Q: The target is a HigA family addiction module antidote protein.

Target sequence: MTNGESASSGRKEAPALPTWKSSTTTDRRRGMREPIHPGETLREDLDALGMSAAELARRIEVPTNRITGILNGRRAITGDTALRLGRFFGTTGEFWLNLQKLYELRLAEEKSGAAIARLPALDSGTDLHPAG

Starting binder: MTPEEAFKEALKAAKSFDKDMSPADYEFDVFVAMRDLYLATKKDKSMSKKEKKKFFKERKEKVKKELDKVEKELKKRGFTPNYEYYDHYERRVV

The predicted pose of the binder on its target:
Amino acid sequence: MTNGESASSGRKEAPALPTWKSSTTTDRRRGMREPIHPGETLREDLDALGMSAAELARRIEVPTNRITGILNGRRAITGDTALRLGRFFGTTGEFWLNLQKLYELRLAEEKSGAAIARLPALDSGTDLHPAG
Amino acid sequence: MTPEEAFKEALKAAKSFDKDMSPADYEFDVFVAMRDLYLATKKDKSMSKKEKKKFFKERKEKVKKELDKVEKELKKRGFTPNYEYYDHYERRVV
Repeated sequence: MTNGESASSGRKEAPALPTWKSSTTTDRRRGMREPIHPGETLREDLDALGMSAAELARRIEVPTNRITGILNGRRAITGDTALRLGRFFGTTGEFWLNLQKLYELRLAEEKSGAAIARLPALDSGTDLHPAG
Repeated sequence: MTPEEAFKEALKAAKSFDKDMSPADYEFDVFVAMRDLYLATKKDKSMSKKEKKKFFKERKEKVKKELDKVEKELKKRGFTPNYEYYDHYERRVV
């Protein structure tokens, strides 16, 4: 489906967050939800295990406030934390870093999307990437 | 939202990729829809644990098939689809 012109423009106000209906094509924030911090996924996992933040922190050998910061959306998942969580939960570290990536891109778009859209691109005739 | 309704939204999101869309935006749309499917399935009271596992696995595989259709275009743009999100949800749905 190609209606990228309206999706790329950023010219319209977002409606309230839709619940995963197909994005409306009239809204740049169409179908987008508010950024989802990786702490939401971590909280879901801890709830499923009946495990506290302090117990997780002890199990992966980090300070408790690192875990509570992530759970409350105040702290990013770093590479070190992602590897520790991956080892504990049986995922890759990339699983946790990809959640962080999703969050950071959505947050940046929400905060700075209009300014970013105004940045000059490198000359239109230059193909920067992909080389692969 | 019922599990089946959440699945239809996830399938719709997976089919929504177009060449002018950012791969990251596409991945996010599918991720949130699949998370909604996971949560709806997990809390459903009409299905047994076995039924939930089967229901989610079958729908996850259908969504993955749609991701497969766009995988080459995504990789051409330097983006490799991450299916691990959905395998994680399958392990936790019950």

A: All structures and binding effects discussed here are computed predictions, not measurements.

Q: What does Asp25Ser do in the binder's helix 2?

A: It improves predicted binding and becomes the baseline, the design that subsequent variants build on. Asp25 forms a salt bridge with target Arg106, whereas serine hydrogen-bonds to both Arg106 and Glu109. The binder shifts, and its Asp29 takes over the salt bridge. Removing a negative charge may ease the approach to target Glu109.

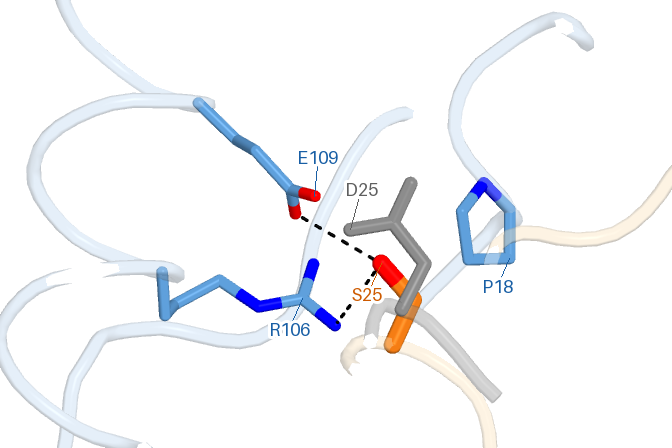
Asp25Ser is shown with the old side chain gray, the new one orange, and target Pro18, Arg106 and Glu109 blue. These views use one predicted model apiece and draw its polar contacts as dashes; the description keeps to bonds found in a majority of the models.

Q: And Tyr85Phe, in helix 4?

A: This variant is predicted to bind better and is carried forward. The ring still rests against target Phe95, Asn98 and Leu99, though no longer Leu102. This largely nonpolar patch may prefer a ring without a hydroxyl.

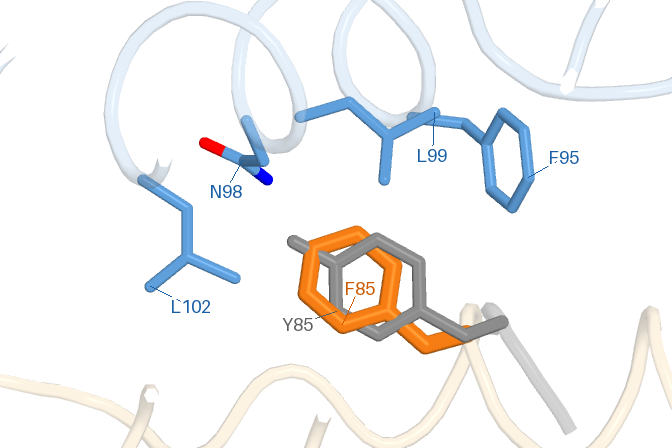
Tyr85Phe appears beside target Phe95, Asn98, Leu99 and Leu102.

Q: How does Arg35Lys in helix 2 fare?

A: Predicted binding is essentially unchanged, so Arg35 stays. Lysine keeps the salt bridges to target Glu40 and Glu44 but loses contact with Ile36. The shifted binder also pairs with target Arg30, without net benefit.

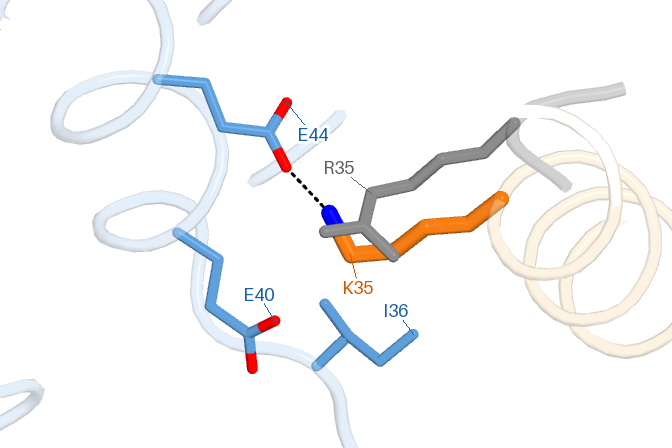
Arg35Lys is drawn with target Ile36, Glu40 and Glu44.

Q: What about Leu39Tyr, further along that helix?

A: It is expected to be a far weaker binder. Leucine only grazes target Glu44, while tyrosine lies against Ile36 with the binder docked differently. The larger ring may not fit the baseline arrangement.

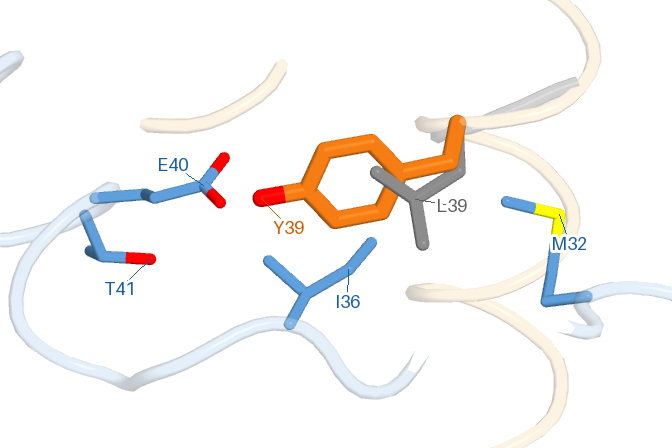
Leu39Tyr is shown near target Ile36, Glu40 and Thr41, with the old binder overlaid on the new pose.

Q: What happens with Phe28Lys in helix 2?

A: Predicted binding is sharply reduced. Phe28 nestles among target Arg33, Pro35, Leu102 and Arg106, and the lysine variant cannot be placed reliably. Losing the ring and putting a positive charge between two arginines probably both hurt.

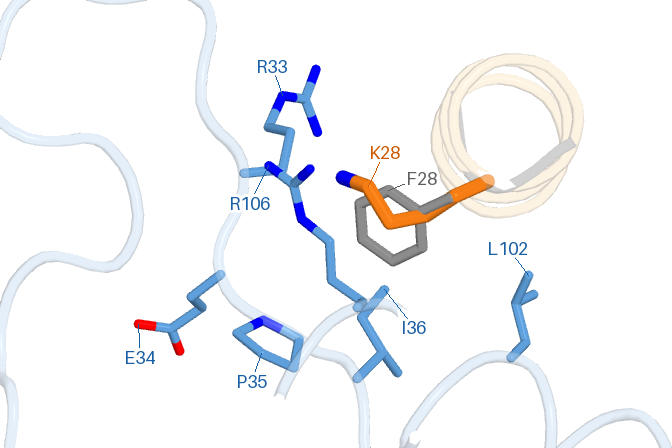
Phe28Lys is overlaid on the earlier pose, among target Arg33, Pro35, Leu102 and Arg106.

Q: And Phe31Ile, a turn away?

A: It is a poorer predicted binder. Phenylalanine presses against target Leu99 and Leu102, while isoleucine merely brushes Leu102. Being hydrophobic seems insufficient without the ring's reach.

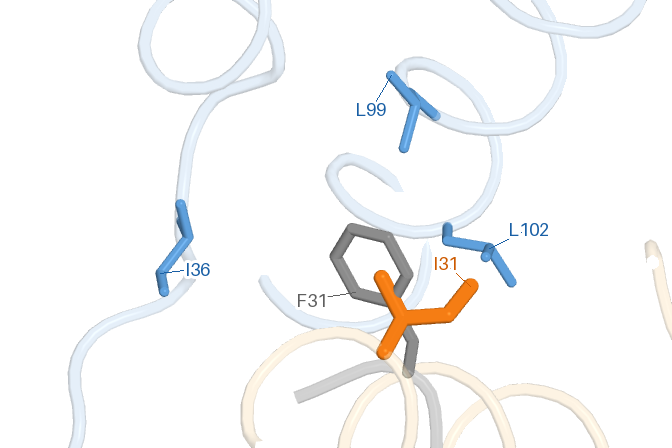
Phe31Ile appears with target Ile36, Leu99 and Leu102.

Q: What does the neighboring Val32Asp do?

A: It is predicted to destabilize the complex greatly. Valine's packing against target Arg33 becomes a salt bridge, but the binder shifts and its Phe28 loses that arginine. The new pairing may not repay the cost of stripping water from a carboxylate.

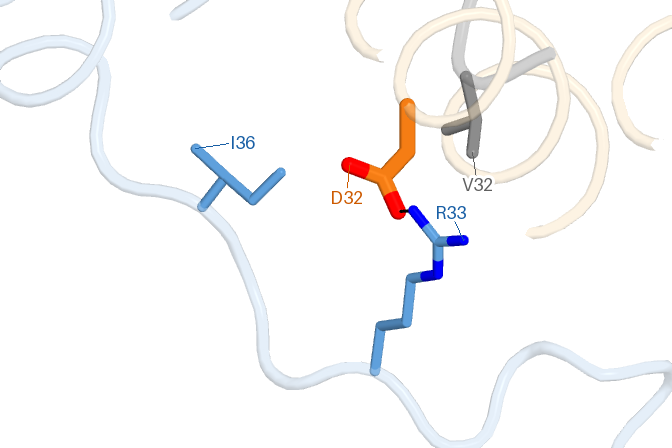
Val32Asp is drawn beside target Arg33 and Ile36.

Q: How about Glu84Ser in helix 4?

A: This variant is predicted to bind much worse. Glutamate hydrogen-bonds to target Thr92, including its backbone, and leans on Phe95. Serine, presumably too short to reach, holds no lasting contact, and the binder sits differently.

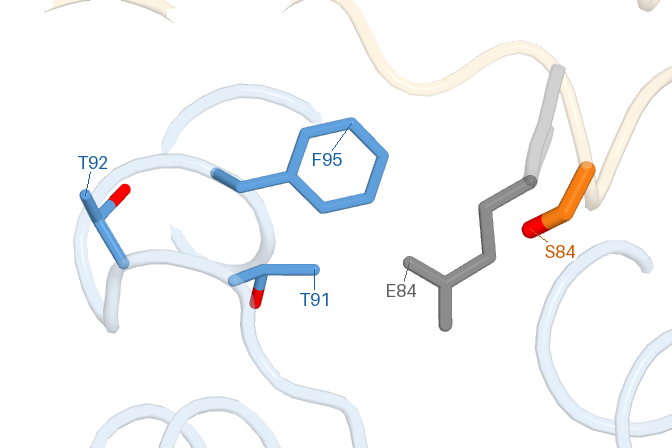
Glu84Ser is shown with target Thr91, Thr92 and Phe95.

Q: What if Phe28Pro is combined with Arg92His in helix 4?

A: Predicted binding is greatly reduced. No reliable arrangement emerges to replace Phe28's packing and Arg92's salt bridge to target Asp45. Proline removes the aromatic ring and may distort helix 2, but the two substitutions' effects cannot be separated.

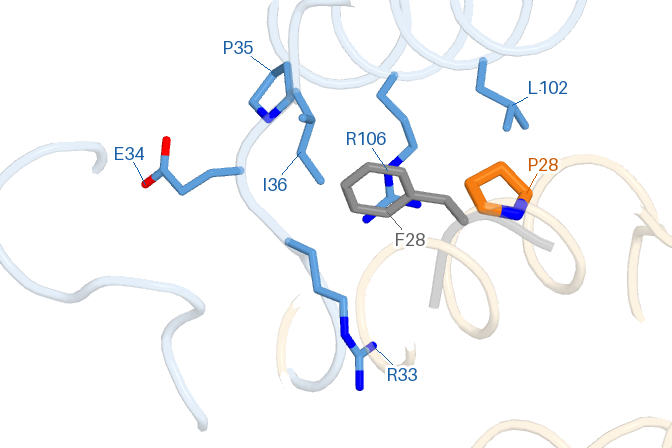
Phe28Pro appears among target Arg33, Pro35, Leu102 and Arg106.

Q: What about Val32Trp?

A: It is predicted to bind about equally well, so the baseline stands. Tryptophan reaches beyond target Arg33 to Ile36 and Glu40, while binder Phe31 loses target Leu102. The gains and losses may cancel.

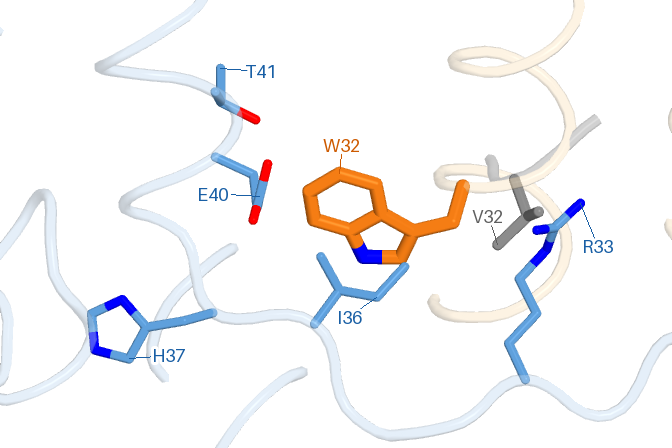
Val32Trp is drawn with target Arg33, Ile36 and Glu40.

Q: And Leu39Ala?

A: A weaker binder is expected. The light touch on target Glu44 disappears and the binder shifts. Since tyrosine also fares poorly, leucine's intermediate size may suit this position.

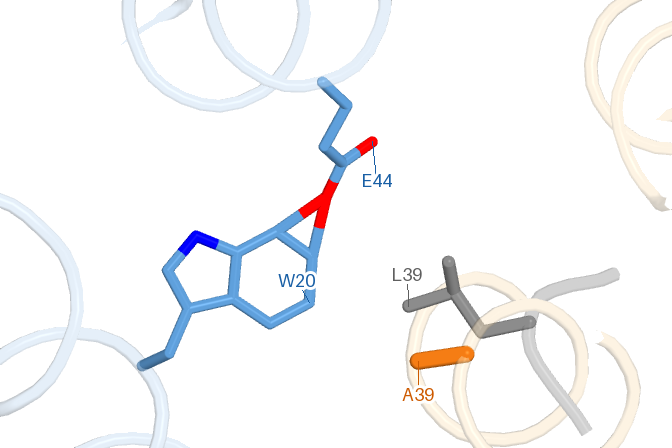
Leu39Ala is shown near target Trp20 and Glu44.

Q: How does Val32Ala compare?

A: It is predicted to stabilize the complex and becomes the baseline. Where valine presses on target Arg33, alanine just skims Arg33 and Ile36. Contacts alone don't explain the gain, and tryptophan is tolerated, so alanine's preference for helices may matter more than its size.

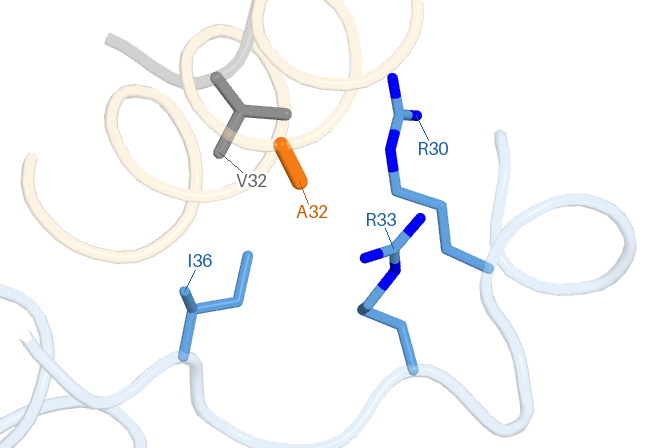
Val32Ala appears beside target Arg30, Arg33 and Ile36.

Q: What does Tyr86Leu do in helix 4?

A: Predicted binding is improved, and the substitution is kept. Neither residue holds a contact with the target, so the effect seems indirect. As the binder shifts, its Ser25 and Asp29 re-engage target Arg106, and its Glu27 hydrogen-bonds to target Asn98. Binder Asn82 loses its own hydrogen bond there, and binder Phe85 leaves target Phe95 and Asn98.

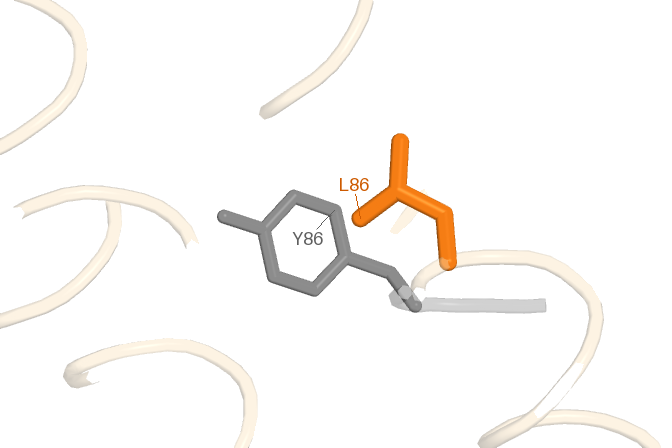
Tyr86Leu is shown with no target residue close enough to draw.

Q: What about Phe79Tyr, in a loop, together with Arg92Phe?

A: The pair makes a better predicted binder and becomes the baseline. Tyrosine turns a glancing contact with target Lys101 into a hydrogen bond. Phe92 trades the salt bridge with target Asp45 for packing against Asp45, Ala48, Leu49 and Phe89, a mostly nonpolar patch that plausibly suits a ring. Neither substitution can be credited alone.

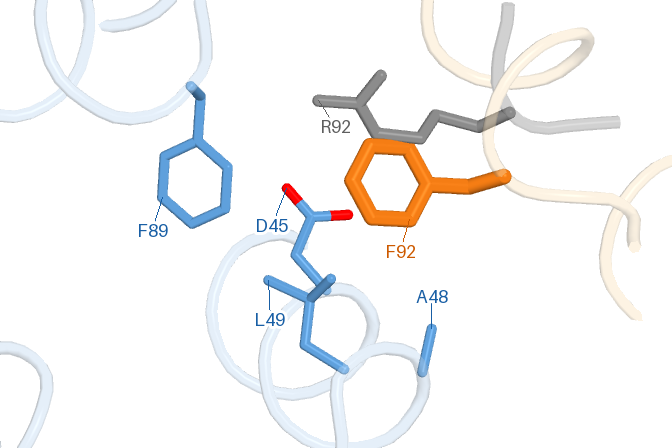
Arg92Phe is drawn with target Asp45, Ala48, Leu49 and Phe89.

Q: And Phe31Asn?

A: It is predicted to bind worse. The baseline's ring lies against target Ile36 and Leu99, whereas asparagine keeps no stable contact and the binder docks differently. As with isoleucine, this suggests a need for a large nonpolar side chain.

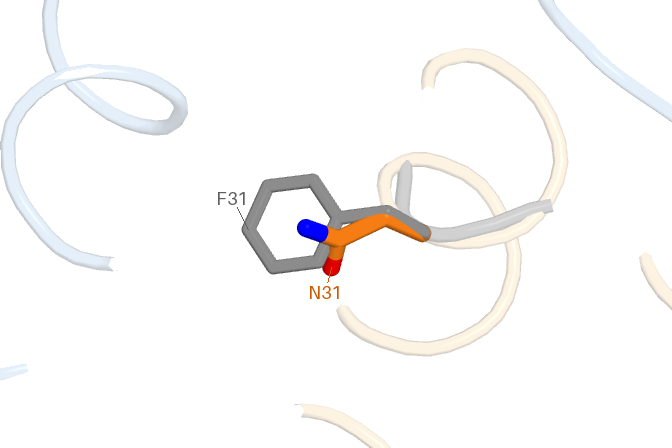
Phe31Asn is shown with the old binder overlaid on the new pose and no target residue near enough to draw.

Q: What happens when Tyr79Phe accompanies Glu84Lys?

A: The complex is predicted to be strongly destabilized. The hydrogen bonds to target Lys101 and Thr92 vanish, and in the altered arrangement lysine only grazes target Gly90. Glu84Ser suggests that losing glutamate matters, though either substitution could contribute.

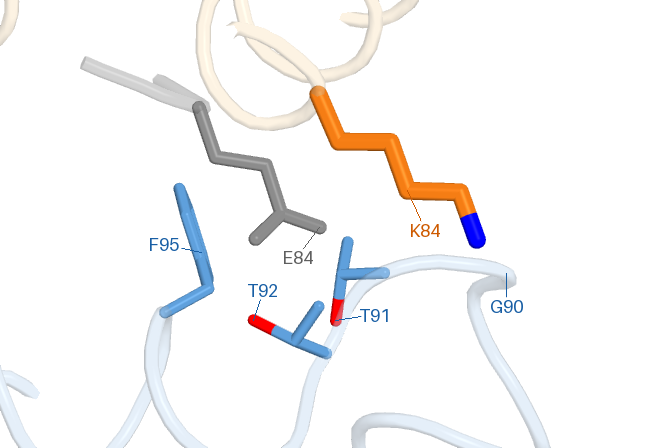
Glu84Lys appears near target Gly90, Thr91, Thr92 and Phe95.

Q: How does the loop substitution Asn82Arg fare?

A: It reduces predicted binding. Asparagine rests against target Asn98, while arginine forms a salt bridge with target Glu94 in a different binding arrangement. That pairing may come at the expense of the overall fit.

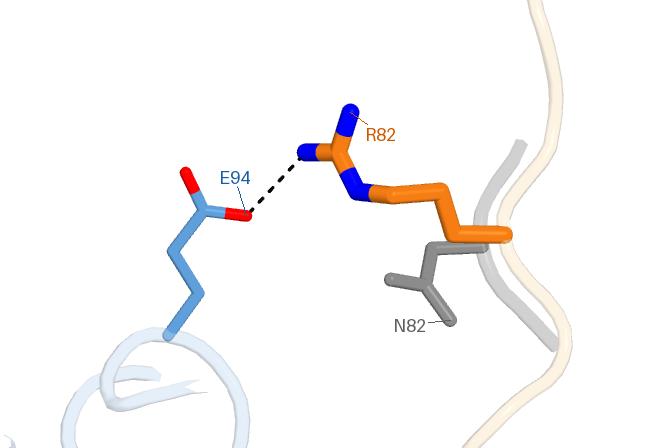
Asn82Arg is drawn beside target Glu94, with the old binder overlaid on the new pose.

Q: And Arg35Pro?

A: Predicted binding stays about level, and the baseline keeps arginine. The salt bridges to target Glu40 and Glu44 give way to packing against Leu99 and Leu102. Binder Phe28 and Phe31 find new partners as Ser25 and Glu27 lose hydrogen bonds. Proline usually strains a helix, but the new packing may compensate.

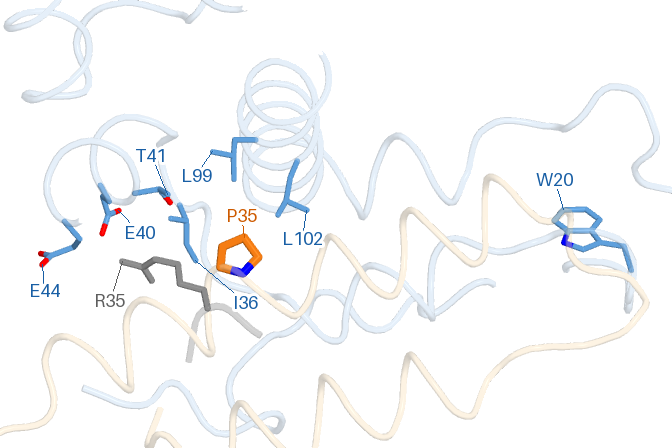
Arg35Pro is shown with target Glu40, Glu44, Leu99 and Leu102.

Q: Which design is best overall?

A: The baseline carrying Asp25Ser, Val32Ala, Phe79Tyr, Tyr85Phe, Tyr86Leu and Arg92Phe, which is predicted to bind far better than the starting binder.

Its sequence: MTPEEAFKEALKAAKSFDKDMSPASYEFDVFAAMRDLYLATKKDKSMSKKEKKKFFKERKEKVKKELDKVEKELKKRGYTPNYEFLDHYERFVV

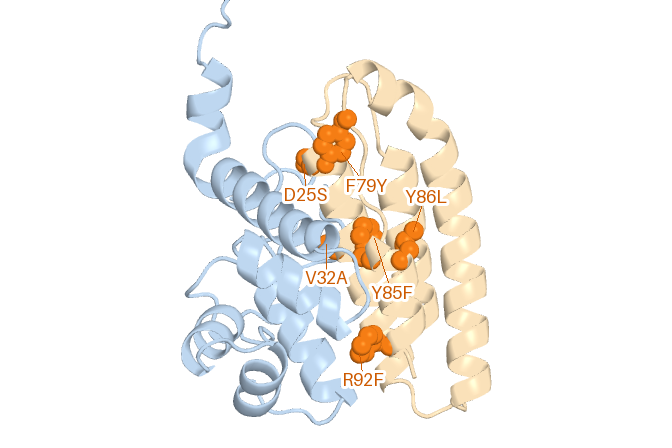
The final complex shows the target in pale blue and the binder in pale orange, with side chains that differ from the start as orange spheres.

Q: What does this target want from a binder?

A: The predictions favor aromatic rings at binder positions 28 and 31, against the target's nonpolar surface around Ile36, Leu99 and Leu102, and glutamate at 84 to hydrogen-bond with target Thr92. Around these, they favor serine at 25 near target Arg106, alanine at 32, and leucine at 39. Tyrosine at 79 and phenylalanine at 92 are favored as a pair. Phenylalanine at 85 and leucine at 86 are also preferred, though neither holds a steady target contact in the final model, and position 35 tolerates lysine or proline.

They disfavor removing the rings at 28 and 31, replacing Glu84, or introducing aspartate at 32, tyrosine or alanine at 39, or arginine at 82. A new salt bridge alone does not ensure better predicted binding.